# Shaping a nanobody against peptidase inhibitor I78

The target is peptidase inhibitor I78 from Sphingomonas, possibly just one domain of it, and the binder is a nanobody of 122 residues. Every structure and binding effect described here is a computational prediction, not a measurement.

Target sequence: MRSPFALALLALSACTAVPAESVERSGGECRSEGLGRYVGQAGTEANGAAILRDSGAKTLRWIAQGSVVTMEFSSERVNVKLDAQNRIEAVTCG

Starting binder: QVQLVETGGGLVQAGGSLRLSCAASGNNFRFFEMGWYRQAPGKQRELVAAIRRGGSTEYADSVQGRFTISRDNAKNAVYLQMNSLTPEDTAVYFCNAIASDIDFPGELKLYWGQGTQVTVSS

The two are predicted to dock like this:
């Protein structure tokens, strides 16, 4: 009986998609949880670094009052909007 | 463009010490903010320590007084001295760097290393 139950070989193929690669990718996707605590603080280099680290994003974009920025979305970017007094008005992923 | 390589991880008994090193590529290291994060199995990655380009430091409460971050700009290296280790310190430790993005002024860019395993046995 030469069964085509070589389906066990397909199970081995499924194991090649190890979750470890998924965990590695999580280190670049922006998350906004808890970032509201920076609203009202000064738009300093130190606060920018802290926001970038806490968001998990790969890049941080400063948006000064009155500046024009591109409308494209990036899931790996955190945006820090500043008011006229250079204080943080909003922190958003995109 | 920036690559970070961690070394110095390993197995150590509780109460022991380890020193992690992170080597950075490139000529702009002195302008980077550097840091260490760790991730234990089943937990979120957490900040351990950071050192700004001016030398000021920040530590997680759980490591305050036991761990010391330092940098050597001449060697393009950041270090984490870990003393009085406990099994709760077992994790993969990641070096990171934050630098201004040359291609997009007004942006900061975050770089990560691949991590080094630290295991503290009781």
């Amino acid at each position: 009986m030469r069964s085509p139950f070589a389906l066990a070989l397909l199970a081995l193929s499924a194991c090649t998609a190890v979750p470890a690669e998924s965990v590695e990718r999580s280190g670049g996707e922006c998350r906004s949880e808890g970032l509201g605590r920076y609203v009202g603080q000064a738009g300093t280099e130190a606060n920018g670094a802290a926001i970038l680290r806490d968001s998990g994003a790969k890049t941080l974009r400063w948006i000064a009052q009155g500046s024009v920025v591109t409308m494209e979305f990036s899931s790996e970017r955190v945006n820090v909007k500043l008011d006229a007094q250079n204080r943080i008005e909003a922190v958003t992923c995109g | 463009q920036v690559q970070l390589v961690e070394t110095g991880g390993g197995l150590v008994q509780a109460g022991g010490s380890l020193r992690l090193s992170c080597a950075a590529s490139g000529n702009n290291f002195r302008f980077f903010e550097m840091g260490w994060y760790r991730q234990a199995p089943g937990k979120q990655r957490e900040l351990v320590a950071a050192i700004r380009r001016g030398g000021s430091t920040e530590y997680a409460d759980s490591v305050q007084g036991r761990f010391t971050i330092s940098r050597d700009n001449a060697k393009n290296a950041v270090y984490l001295q870990m003393n009085s280790l406990t099994p709760e310190d077992t994790a993969v430790y990641f070096c990171n760097a934050i630098a201004s993005d040359i291609d997009f002024p007004g942006e900061l860019k975050l770089y990560w290393g691949q991590g080094t395993q630290v295991t503290v046995s009781s």

Residues are numbered sequentially along each chain, without an antibody numbering scheme.

The starting design sits against a target helix and a neighboring strand. Its CDR3 loop runs along the strand, with backbone hydrogen bonds from binder Gly106, Leu108 and Leu110 to target Trp62, Leu60 and Lys58, respectively. Binder Ile98 rests on the helix. Binder Glu33 and Glu58 form salt bridges with target Arg53, while the binder's own Arg53 pairs with target Glu45.

Each candidate carries one mutation made on the best design so far, called the reference, and is compared with it.

## 1. I98M

Binder Ile98, in CDR3, packs against Ala49, Leu52 and Arg53 of the target helix. The I98M variant is predicted to lose affinity.

No reliable pose emerges, so its contacts cannot be described. A compact, branched side chain may suit this surface better than flexible methionine. The starting design remains the reference.

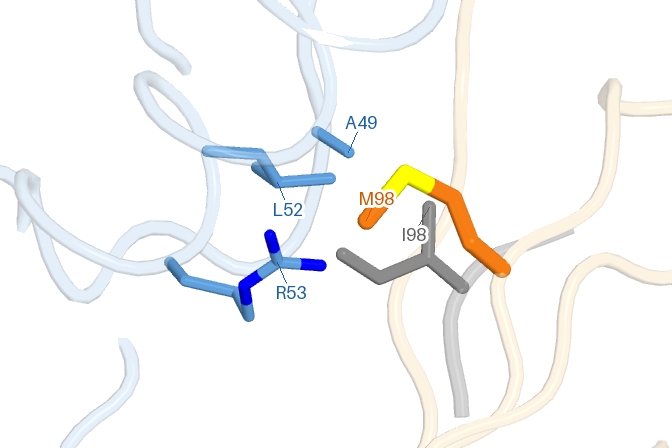
I98M beside target Ala49, Leu52 and Arg53, with the old side chain gray, the new one orange and target residues blue. Throughout, dashed lines are the polar contacts of just the one model drawn; some don't hold up in repeat predictions, and the text doesn't count them.

## 2. L108W

Binder Leu108, in CDR3, touches target Gly48 and Leu60 and shares a backbone hydrogen bond with Leu60. Once L108W is made, the binder is expected to grip the target more tightly than the reference does.

Tryptophan keeps those contacts and also reaches target Glu45, Ala49 and Trp62. Because Gly48 has no side chain, it probably leaves room for a broad ring to span helix and strand. L108W is carried forward.

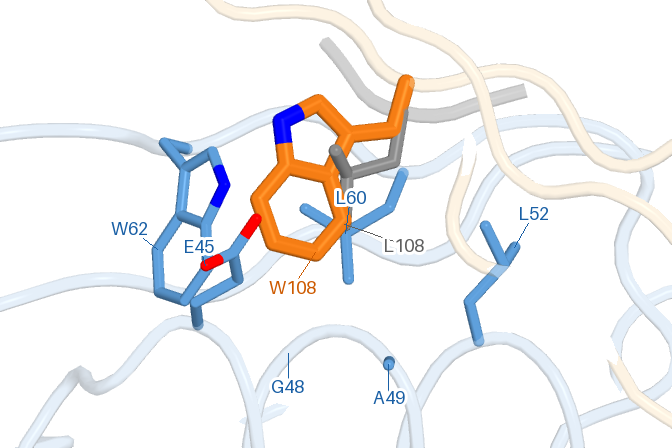
L108W among target Glu45, Gly48, Ala49, Leu52, Leu60 and Trp62.

## 3. E33D

Binder Glu33, in CDR1, forms a salt bridge with target Arg53. Taken on its own, E33D appears to disfavor binding in the model.

The bridge is gone, and Asp33 lies near the like charge of target Glu45. The pose shifts, binder Arg53 loses its bridge to Glu45, and binder Ile98 loses contact with target Arg53. Aspartate is one carbon shorter, which suggests that reach matters here as well as charge. Glu33 stays.

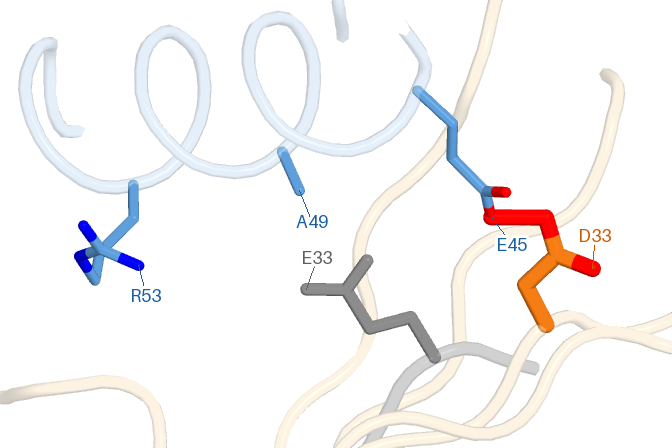
E33D with target Glu45, Ala49 and Arg53.

## 4. F32H

Binder Phe32, also in CDR1, has no steady contact with the target. Set against the reference, F32H is predicted to bind far more strongly.

His32 packs on target Glu45, and the pose shifts. Binder Glu33 gains contact with target Ala49, while binder Ile98 and Glu107 lose contact with target Arg53 and Arg61, respectively. A polar ring that can donate hydrogen bonds is plausibly a better neighbor for a carboxylate, though the new pose may contribute too. The reference becomes L108W/F32H.

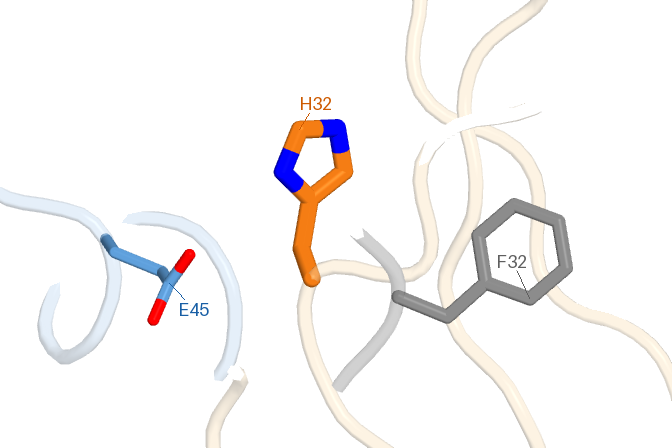
F32H beside target Glu45, with the old binder laid onto the new pose.

## 5. G106F

Binder Gly106, in CDR3, makes a backbone hydrogen bond with target Trp62. With G106F, the modelled complex stays about as stable as before.

The bond survives, and the new ring packs on Trp62. An added contact evidently need not improve a design; the backbone may already supply what matters here. Gly106 is retained.

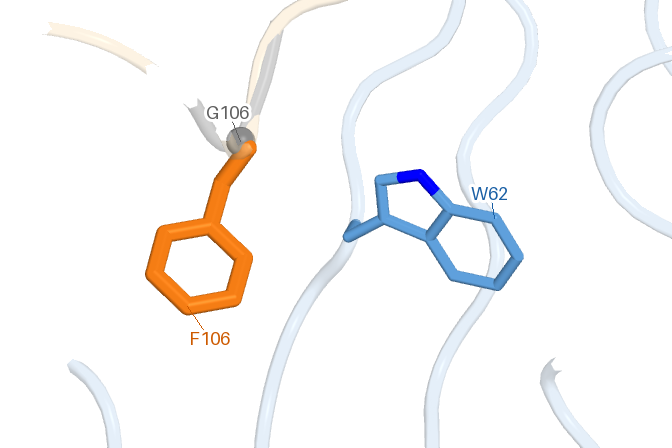
G106F beside target Trp62.

## 6. P105M

Binder Pro105, in CDR3, only grazes target Trp62. The interaction made by the P105M variant keeps roughly the predicted strength of the reference.

Methionine makes equally little contact, so this position probably lies too far out for the swap to count. The reference is unchanged.

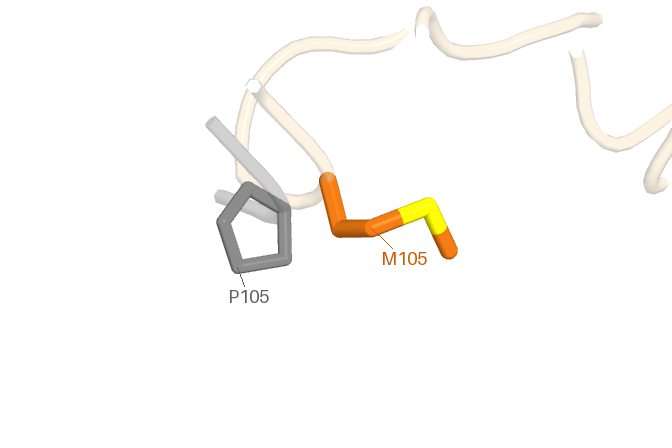
P105M, with no target residue close enough to be drawn.

## 7. K109Y

Binder Lys109, in CDR3, lies against Thr59 of the target strand. The K109Y variant keeps about the same computed affinity.

Tyrosine rests on Thr59 too, which suggests that this contact does not need a positive charge. Lys109 stays.

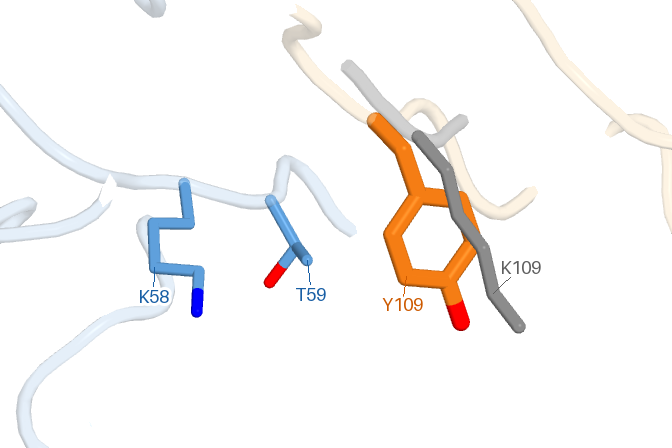
K109Y near target Lys58 and Thr59.

## 8. W108Y

In the current pose, binder Trp108 packs on target Glu45, Gly48 and Trp62 and keeps its backbone bond to Leu60. After W108Y, the binder is expected to hold the target about as tightly as the reference does.

Tyrosine preserves all of this and also packs on target Leu60. Either ring seems broad enough to cover the site. The reference keeps tryptophan.

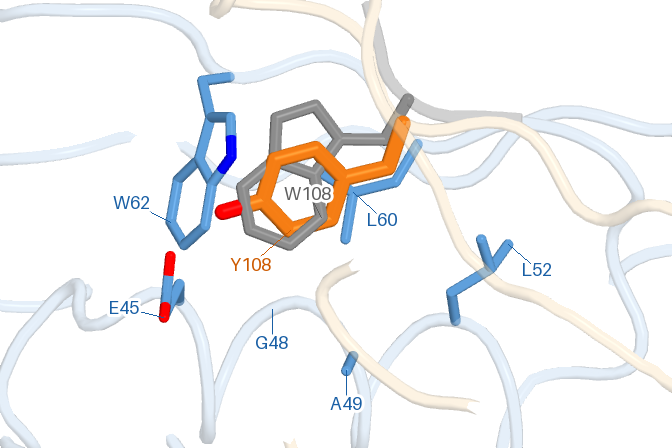
W108Y among target Glu45, Gly48, Ala49, Leu52, Leu60 and Trp62.

## 9. R52L

Binder Arg52, in CDR2, touches target Ala46 and sits close to the positive charge of target Arg53. By itself, R52L appears to favor binding in the prediction.

Leucine keeps the Ala46 contact without the charge. The likely benefit is relief from repulsion, with a nonpolar side chain well matched to alanine's methyl group. The reference becomes L108W/F32H/R52L.

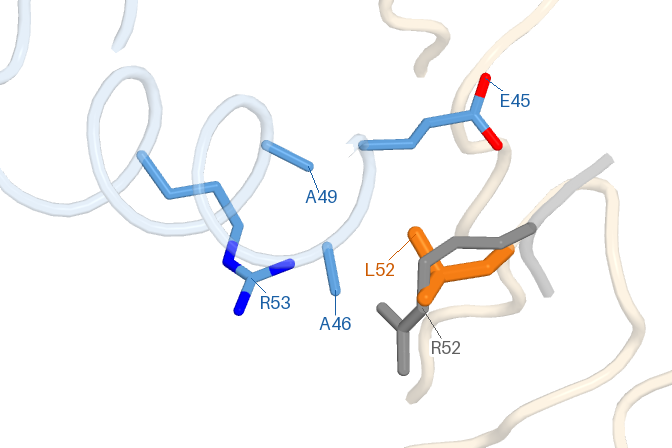
R52L with target Glu45, Ala46, Ala49 and Arg53.

## 10. G106A

Binder Gly106 still holds target Trp62 through its backbone. Compared with the reference, G106A is about equivalent in predicted binding.

The hydrogen bond persists, and binder Trp108 picks up contact with target Leu60. The loop apparently does not need glycine's unusual flexibility here. The mutation is not adopted.

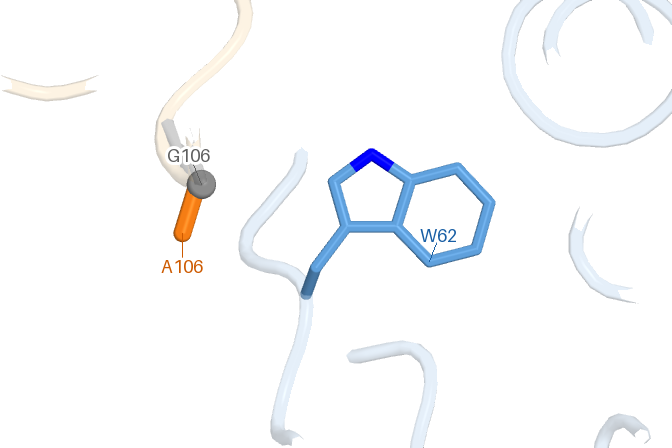
G106A beside target Trp62.

## 11. I98L

Binder Ile98 now rests on target Ala49 and Leu52. Under I98L, the computed strength of the complex stays much as it was.

Leucine covers the same two residues, and binder Leu47 gains contact with target Arg53. This fits a preference for branched hydrophobic side chains, although methionine was tested in an earlier reference. Ile98 remains.

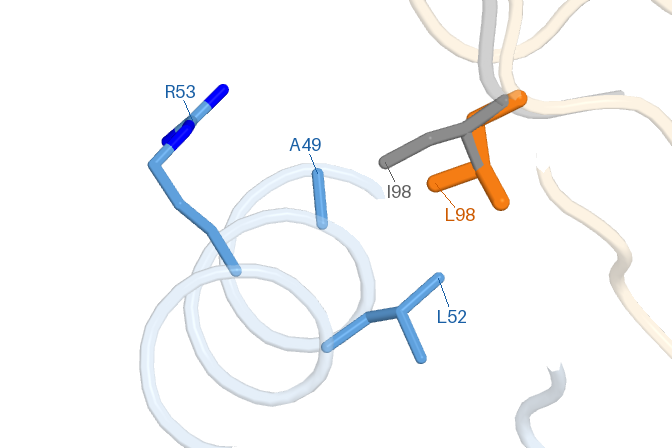
I98L beside target Ala49, Leu52 and Arg53.

## 12. G106Y

This candidate places tyrosine at binder Gly106, the backbone partner of target Trp62. The G106Y interaction is predicted to be about as strong as that of the reference.

Like phenylalanine, tyrosine keeps the bond and packs on Trp62 without clear benefit. Side-chain size seems to matter little here, and glycine stays.

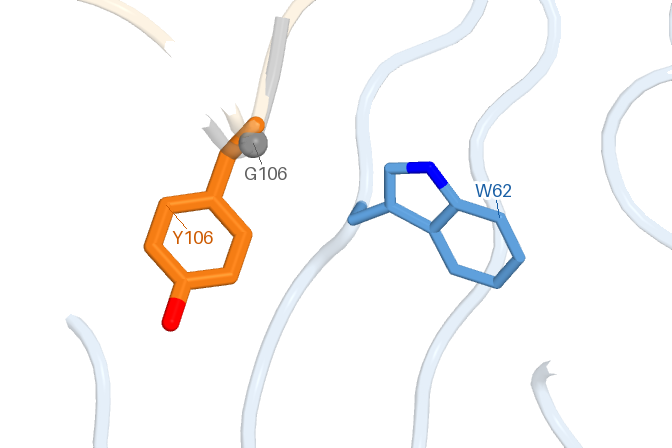
G106Y beside target Trp62.

## 13. G106P

Here proline replaces binder Gly106, whose backbone pairs with target Trp62. The G106P variant suffers a large loss of predicted affinity.

The model cannot place it with confidence, so the explanation is an inference. Unlike the other residues tried here, proline lacks an amide hydrogen and locks its backbone in a ring. Either feature could disrupt pairing with the target strand. The reference stands.

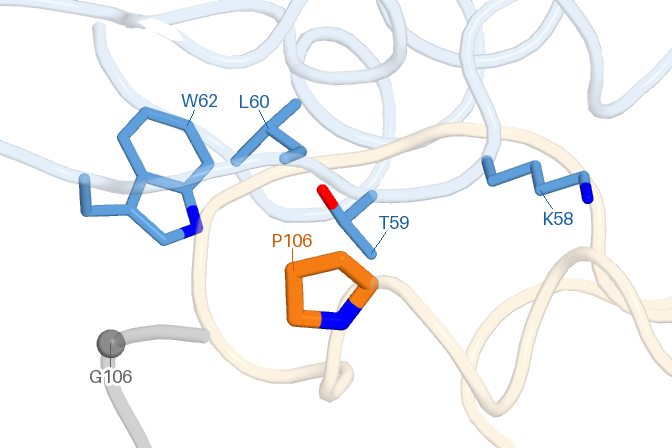
G106P near target Lys58, Thr59, Leu60 and Trp62, with the variant laid onto the earlier design's pose.

## 14. L110D

Binder Leu110, in CDR3, packs on target Leu52 and makes a backbone hydrogen bond with target Lys58. With L110D in place, the modelled grip is about as tight as that of the reference.

Aspartate keeps the bond but trades the Leu52 contact for packing on Lys58, with no salt bridge seen. Binder Tyr37 also regains contact with target Arg53. These changes may offset each other, or the backbone bond may simply matter most. Leu110 is kept.

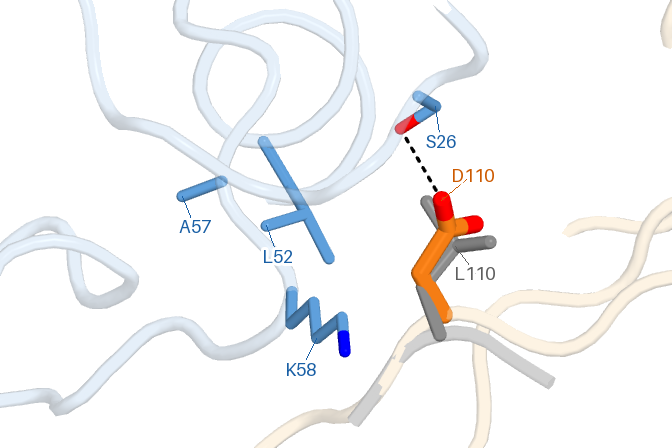
L110D with target Ser26, Leu52, Ala57 and Lys58.

## 15. E58D

Binder Glu58, in CDR2, forms a salt bridge with target Arg53. Considered alone, E58D appears neutral for predicted binding.

Asp58 still makes the bridge. The same shortening broke it at binder position 33, so position 58 seems to have more geometric slack. Glu58 stays.

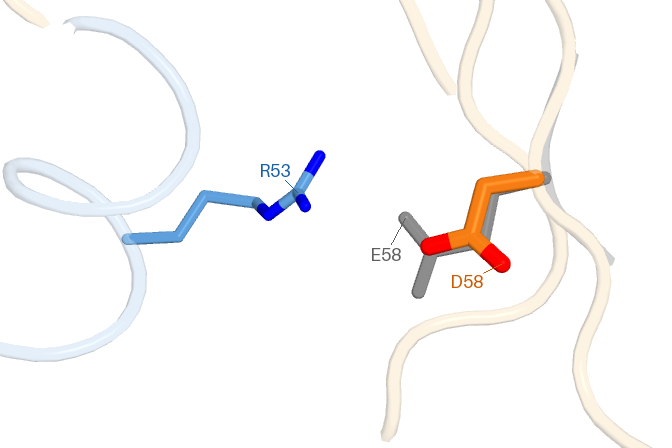
E58D beside target Arg53.

## 16. K109R

Binder Lys109 rests on target Thr59. Measured only by prediction, K109R and the reference are about equivalent.

Arginine keeps that contact, as tyrosine did. The threonine seems to accept quite different neighbors, and the reference does not change.

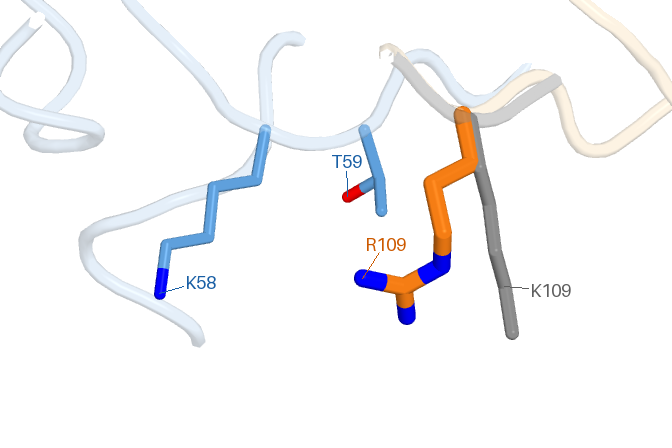
K109R near target Lys58 and Thr59, with the old binder laid onto the new pose.

## 17. R53F

Binder Arg53, in CDR2, began in a salt bridge with target Glu45 but now only brushes it. Following R53F, the complex is predicted to hold about as well as before.

Phenylalanine also just skims Glu45, and binder Trp108 gains contact with target Leu60. With the bridge already absent, the arginine probably has little left to lose. The mutation is not carried forward.

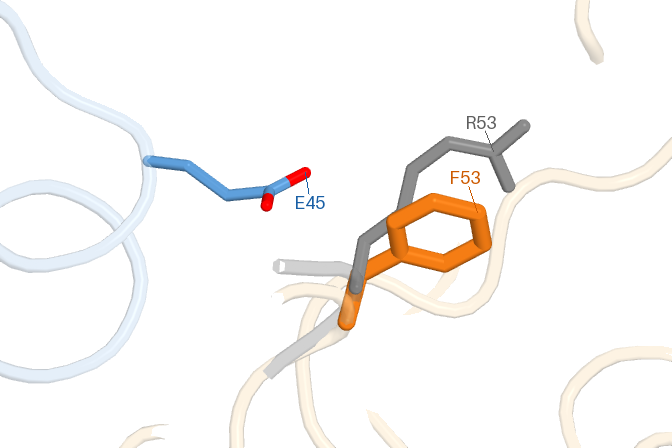
R53F near target Glu45.

## The resulting design

The best design is F32H/R52L/L108W, which is predicted to bind far better than the start.

Final binder: QVQLVETGGGLVQAGGSLRLSCAASGNNFRFHEMGWYRQAPGKQRELVAAILRGGSTEYADSVQGRFTISRDNAKNAVYLQMNSLTPEDTAVYFCNAIASDIDFPGEWKLYWGQGTQVTVSS

Its interface is modelled with confidence. Binder His32 both packs on and hydrogen-bonds to target Glu45, while the three CDR3 backbone pairings and both salt bridges to target Arg53 remain. In the framework, binder Trp112 touches target Ser26, and binder Arg45 lies near the like charge of target Arg25, a possible liability that no candidate tests.

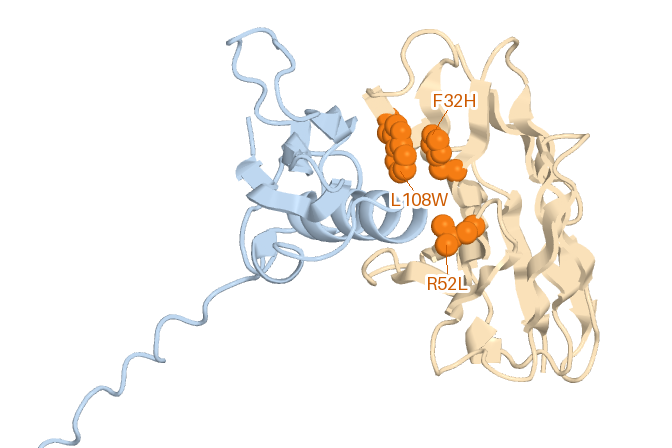
The final complex, with the target pale blue, the binder pale orange and side chains that differ from the start as orange spheres.

## What this target wants from a binder

Along target Lys58, Leu60 and Trp62, the predictions favor a CDR3 backbone free to pair through binder positions 110, 108 and 106. Position 108 does best with a broad aromatic ring, tryptophan or tyrosine, over target Gly48. The substitutions tried at binder positions 53, 105, 109 and 110 make little difference, as do all but proline at 106.

On the helix, the predictions favor histidine at binder position 32 against target Glu45, leucine at 52 against Ala46, and isoleucine or leucine at 98 against Ala49 and Leu52. Target Arg53 is best met by glutamate at binder position 33, with either glutamate or aspartate at 58.

They disfavor proline at binder position 106, aspartate at 33, methionine at 98, and arginine at 52, where its charge sits close to target Arg53.